Side-chain substitutions in a nanobody against a bacterial virulence factor

The starting design is a 120-residue nanobody (VHH): EVQLLESGGGEVQPGGSLRLSCAASGFTFSDDHMSWYRQAPGKQREWVSVITFRGRIAYAESVKGRFTISRDNAKNTLYLQMSSLRAEDTAVYYCARYDPKTSSLEPNSWGQGTLVTVKP

Its target is a virulence factor from Gammaproteobacteria, or possibly one domain of it: MHYAIVINLDYENYPYQQCSELWGEIKQRMMNVGFRNDGRLFKTTLGADQACEVAREVIESIEADYPIYQDSLLNDYIKEFYGYDHGSSTNLLLPPVAGIMINE

All structures and binding outcomes here come from prediction rather than measurement. Numbering is sequential along each chain and follows no antibody scheme.

The nanobody sits against several helices and loops. In CDR1, His33 hydrogen-bonds to target Gln18 and Tyr77 and joins binder Val50 and Tyr98 around target Ile68. CDR2 stretches from target Tyr14 and Pro15 to Asp71, Leu73 and Asp76, while CDR3 covers target Gln18 and Glu21. From the framework, Trp47 rests on target Pro67 and Gln70, and Lys64 forms a salt bridge with target Asp71. Every substitution below is in the binder, and each variant is built on and compared with the best design so far.

1. P100T replaces a CDR3 proline that lies against target Pro15 and Gln18 and shares a backbone hydrogen bond with the latter. The substitution leaves predicted binding about as it is, and is not kept. Threonine retains the packing but loses the bond, a loss perhaps offset by a new contact between binder Leu105 and target Tyr69.

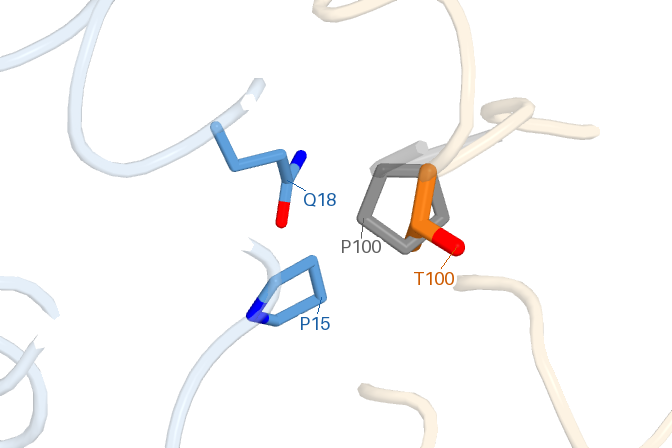
P100T beside target Pro15 and Gln18, with the old side chain gray, the new one orange and target residues blue. Throughout, dashed lines are the polar contacts of just the one model drawn; only those that persist from model to model count as bonds in the text.

2. R56W changes a CDR2 arginine that rests on target Leu73 and forms a salt bridge with Asp76. Modelling suggests far poorer binding. No reliable pose emerges, but the likely costs are the lost charge pair and a rigid ring too bulky for this site.

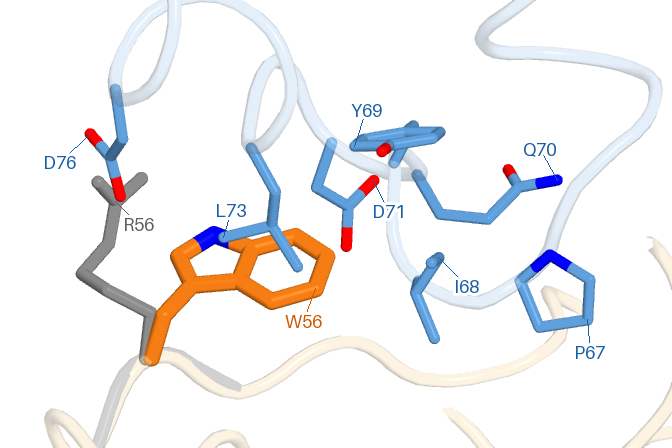
R56W laid onto the earlier design's pose, near target Asp71, Leu73 and Asp76.

3. S103R alters a CDR3 serine that hydrogen-bonds to target Glu21. If it were made, binding would be expected to suffer severely. The complex cannot be placed with confidence. Although arginine complements glutamate in charge, it may be too long for a position served by a short hydroxyl side chain.

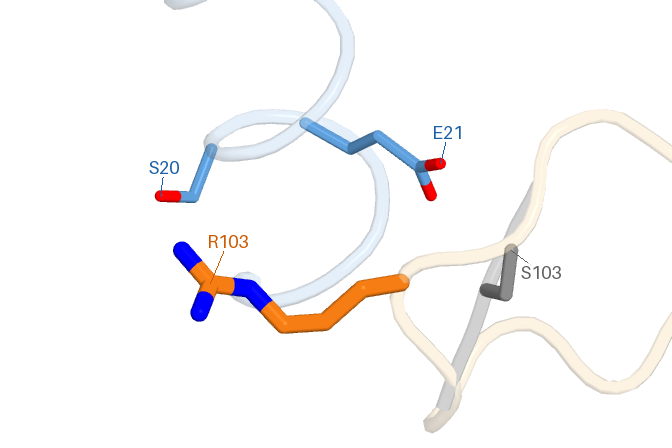
S103R beside target Ser20 and Glu21.

4. R54E/I57Y changes two CDR2 residues: Arg54 lies on target Tyr14 and hydrogen-bonds to the Asn13 backbone, while Ile57 only grazes target Leu73. For predicted binding, the pair is beneficial, and both are carried forward. Glu54 packs against and hydrogen-bonds to target Tyr14, despite the like charge of Asp76 nearby, and Tyr57 stays peripheral. The new bond may help, but this variant cannot separate the two substitutions.

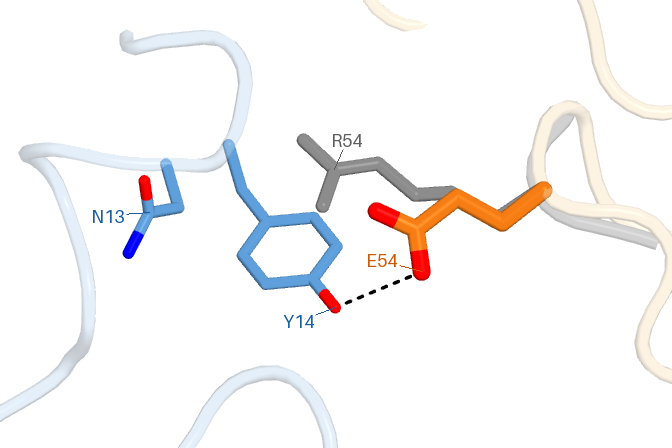
R54E with target Asn13 and Tyr14.

5. P100T returns on this new background, where the proline still meets target Pro15 and bonds to the Gln18 backbone. It gives a lower predicted affinity, so proline stays. Threonine keeps Pro15 but loses both the bond and the packing at Gln18, while binder Leu105 again reaches target Tyr69. The fuller loss of Gln18 may explain the difference from variant 1.

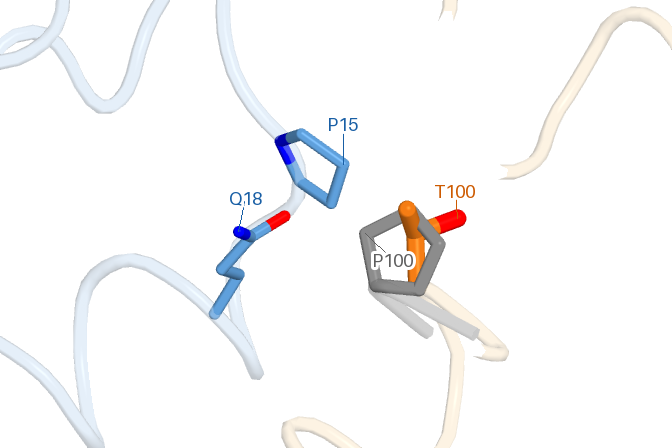
P100T with target Pro15 and Gln18.

6. Y59R replaces a CDR2 tyrosine that hardly meets target Asp71. The substitution strengthens predicted binding and joins the best design so far. Arg59 makes a backbone hydrogen bond to Asp71, binder Ala58 settles against target Leu73, and binder Tyr98 leaves target Ile68. No new salt bridge appears, so the gain may come from how the loop is seated.

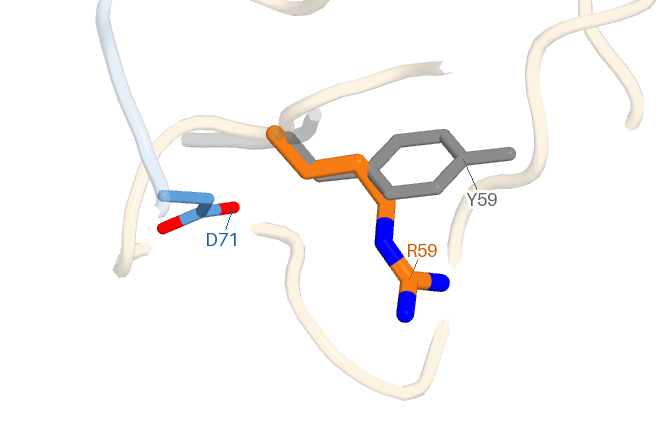
Y59R beside target Asp71.

7. E54R/P100T removes the glutamate bonded to target Tyr14 and the proline bonded to the target Gln18 backbone. The calculation suggests poorer binding, and neither is kept. Arg54 contacts target Asn13 and Tyr14 but bonds only to the Asn13 backbone. Thr100 preserves the packing without the backbone bond, and binder Leu105 gains target Tyr69. Either lost bond could contribute.

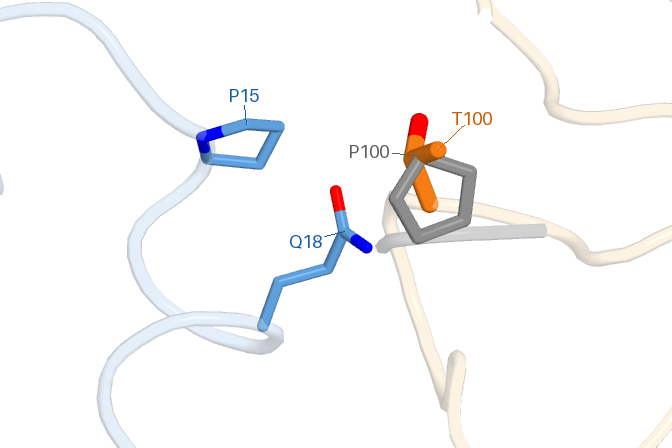
P100T, one substitution of the pair, with target Pro15 and Gln18.

8. E54R alone isolates the glutamate that lies on and bonds to target Tyr14. If it were made, binding would be expected to weaken, so Glu54 remains. Arginine keeps both kinds of contact with Tyr14 and adds a bond to the target Asn13 backbone. The contacts therefore do not explain the preference for glutamate.

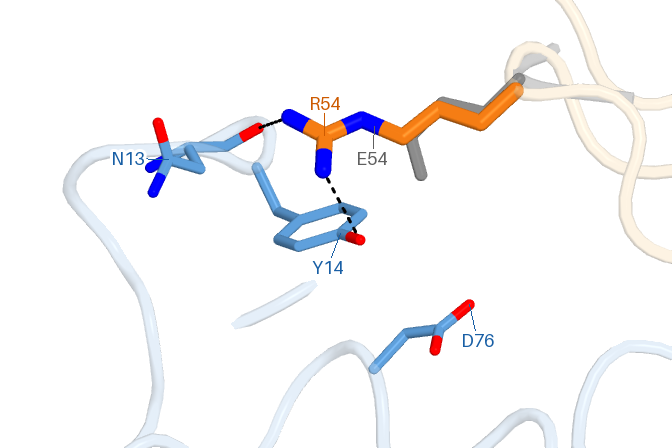
E54R among target Asn13, Tyr14 and Asp76.

9. S104R changes a CDR3 serine that touches and hydrogen-bonds to target Gln18 and makes a backbone bond to Glu21. For modelled binding, it is strongly detrimental. Arginine retains only the backbone bond, and new contacts of binder Thr52 and Leu105 with target Leu73 and Tyr69, respectively, do not compensate. The long, charged side chain probably cannot settle against Gln18.

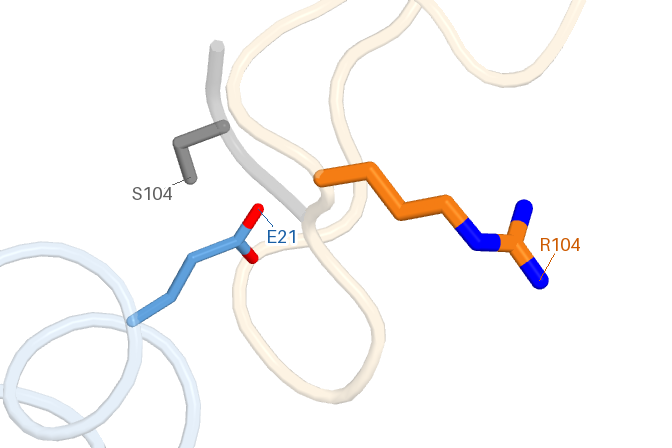
S104R near target Glu21, with the old binder laid onto the new pose.

10. R59K/S104D alters the arginine bonded to target Asp71 and the serine bonded to target Gln18 and Glu21. Together they give a much lower computed affinity. Lys59 scarcely reaches Asp71, while Asp104 loses Gln18 and brings a negative charge close to Glu21, though its backbone bond persists. Repulsion is a plausible cause, but both positions lose contacts.

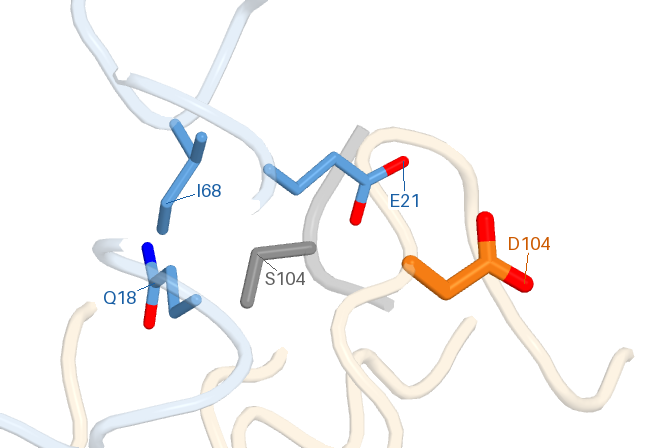
S104D among target Gln18, Glu21 and Ile68.

11. A58T enlarges a CDR2 alanine nestled against target Gln70, Asp71 and Leu73. The substitution weakens predicted binding. Threonine gains a hydrogen bond to Asp71 but loses Leu73, and binder Arg59 loses its own bond to Asp71. A branched side chain seems to disturb a close fit, so adding one bond costs another.

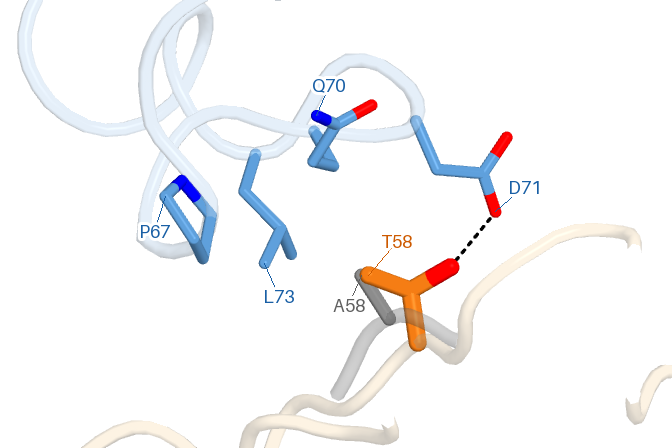
A58T with target Pro67, Gln70, Asp71 and Leu73.

12. R56H/Y98F replaces the arginine on target Leu73 and Asp76, along with a CDR3 tyrosine that now just brushes target Pro67. Modelling suggests poorer binding. His56 offers a hydrogen bond to Asp76 in place of the salt bridge and Leu73 packing, and Phe98 has no consistent target contact. Position 56 is the likelier cause, though it is not isolated.

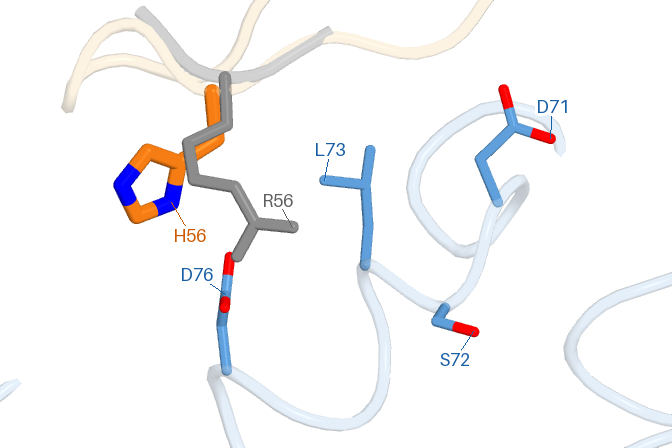
R56H with target Asp71, Ser72, Leu73 and Asp76.

13. S104V again changes the serine that bonds to target Gln18 and, through the backbone, Glu21. If it were made, binding would be expected to improve, and this becomes the best design so far. Valine gives up the Gln18 hydrogen bond, keeps the backbone bond, and fits against target Gln18, Ile68 and Tyr69. Covering this largely nonpolar patch with a compact side chain appears to be worth more than the hydroxyl's bond.

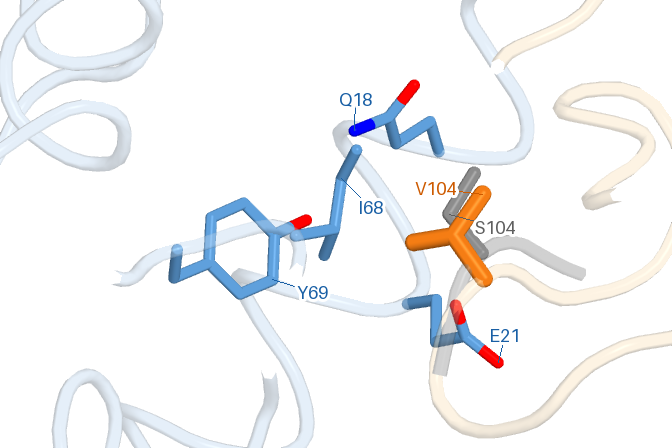
S104V among target Gln18, Glu21, Ile68 and Tyr69.

14. K101H replaces a CDR3 lysine in marginal contact with target Gln17. For predicted binding, it is about neutral and is not adopted. Histidine rests on target Pro15, while binder Phe53 and Pro100 pick up target Tyr14 and Gln18, respectively. These added contacts may be too superficial to matter.

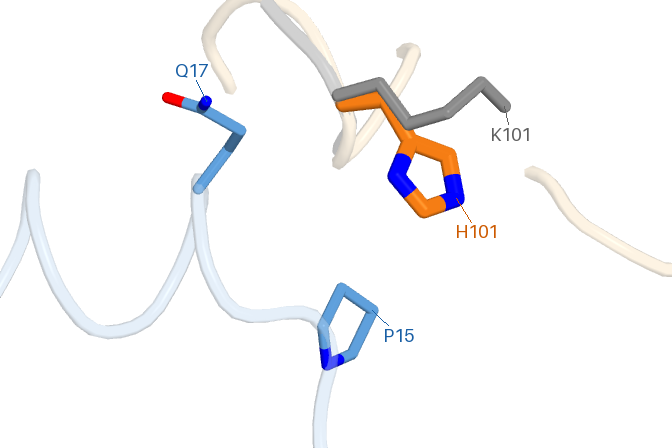
K101H beside target Pro15 and Gln17.

15. R56H/V104N changes the arginine paired with target Asp76 and the valine against target Gln18, Ile68 and Tyr69. The pair gives a sharply reduced predicted affinity. His56 again makes only a hydrogen bond to Asp76. Asn104 holds target Gln18 and Glu21 but loses Ile68 and Tyr69. Losing the salt bridge and nonpolar packing together probably outweighs the contacts gained by binder Thr52 and Phe53.

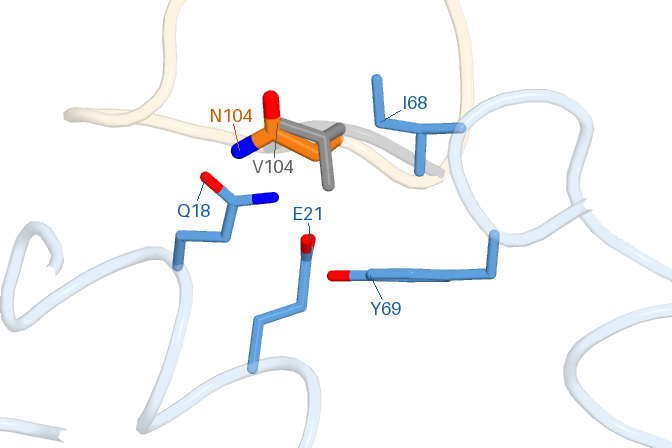
V104N among target Gln18, Glu21, Ile68 and Tyr69.

16. F53Y adds a hydroxyl to the CDR2 ring lying on target Pro15. It leaves modelled binding essentially unchanged, and phenylalanine stays. Tyrosine keeps the Pro15 contact, suggesting that either ring serves. Binder Glu54 loses its hold on target Tyr14 at no evident cost, another hint that this contact alone does not explain glutamate's advantage.

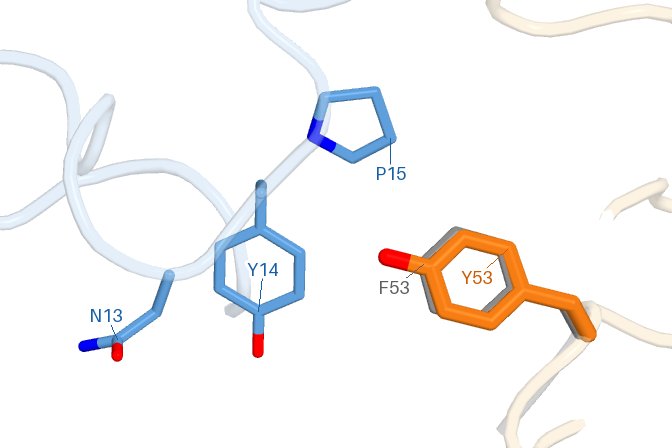
F53Y with target Asn13, Tyr14 and Pro15.

17. H33A shortens the CDR1 histidine that bonds to target Gln18 and touches Ile68. The prediction points to poorer binding. Alanine keeps Ile68 but loses Gln18, and the backbone bonds of binder Arg59 and Pro100 also disappear. Binder Phe53 shifts from target Pro15 to Tyr14, and binder Thr52 meets target Leu73. Such widespread changes suggest that histidine helps align the whole interface.

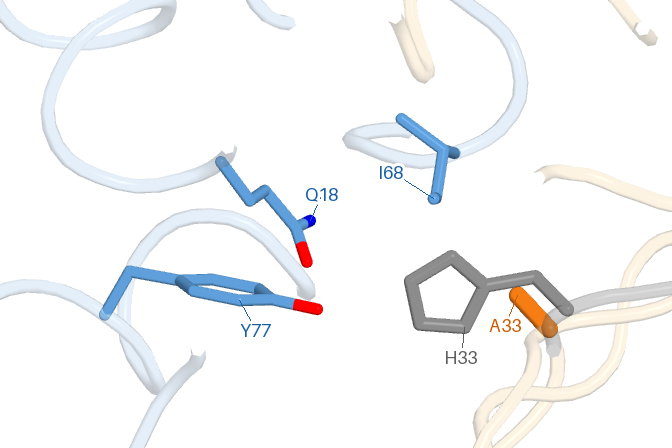
H33A with target Gln18, Ile68 and Tyr77.

18. V50W enlarges the CDR2 valine that sits against target Ile68. If it were made, binding would be expected to be badly compromised. The model finds no dependable arrangement of the two proteins, plausibly because an indole ring cannot fit where valine already meets the target.

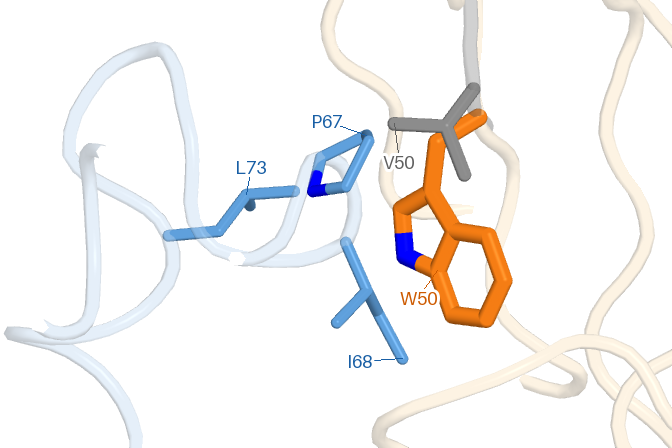
V50W near target Pro67, Ile68 and Leu73.

19. H33W/E54A replaces the histidine on target Gln18 and Ile68 and the glutamate on target Tyr14. For predicted binding, the pair is highly detrimental. The pose is too uncertain to assign contacts. Crowding near Ile68 is a reasonable guess, but removing the glutamate may also contribute.

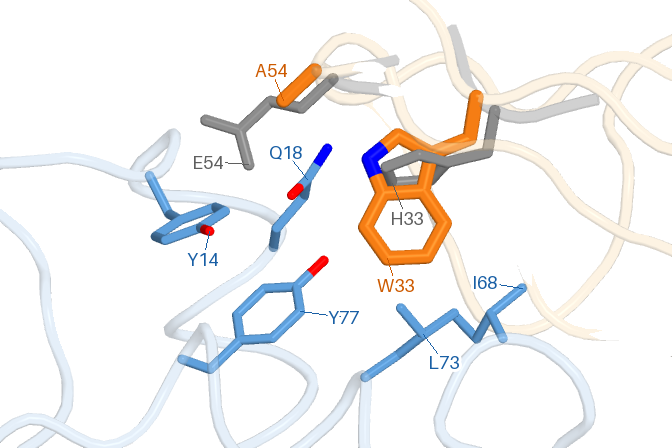
H33W/E54A with target Tyr14, Gln18, Ile68, Leu73 and Tyr77.

The best design overall is variant 13, which carries R54E/I57Y/Y59R/S104V. It has a confidently modelled interface and is predicted to bind far better than the start.

Its sequence is: EVQLLESGGGEVQPGGSLRLSCAASGFTFSDDHMSWYRQAPGKQREWVSVITFEGRYARAESVKGRFTISRDNAKNTLYLQMSSLRAEDTAVYYCARYDPKTSVLEPNSWGQGTLVTVKP

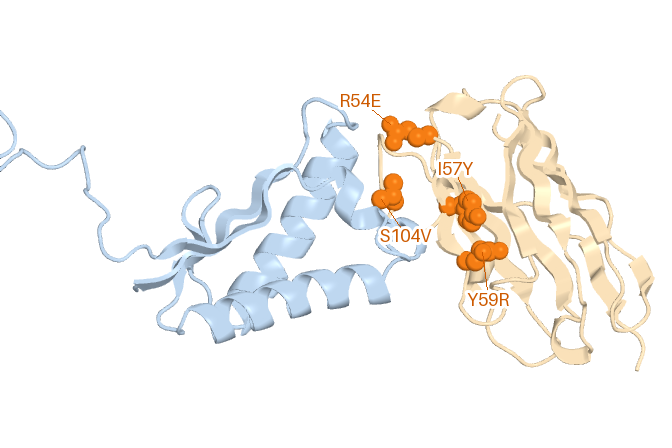
The whole final complex, with the target pale blue, the binder pale orange and the side chains that differ from the start as orange spheres.

Against this target, the predictions favor compact side chains around target Ile68: nonpolar valines at binder positions 50 and 104, and a histidine at 33 that also bonds to target Gln18. They favor polar partners for the target's acidic residues, with binder Arg56 at Asp76, binder Ser103 at Glu21, and a backbone bond from binder Arg59 to Asp71. Binder Trp47, Lys64 and Leu105 also carry contacts, though no variant tests them.

Elsewhere in the binder, the models prefer a small alanine at 58 and generally proline at 100, accept phenylalanine or tyrosine at 53, and tolerate lysine or histidine at 101. Glutamate is favored over arginine at 54 for reasons the contacts leave open, and the separate value of Tyr57 is unknown. The predictions argue against tryptophan at 50, 56 and possibly 33, against arginine at 103 or 104 despite the nearby target Glu21, and, from paired substitutions only, against histidine at 56 and aspartate or asparagine at 104.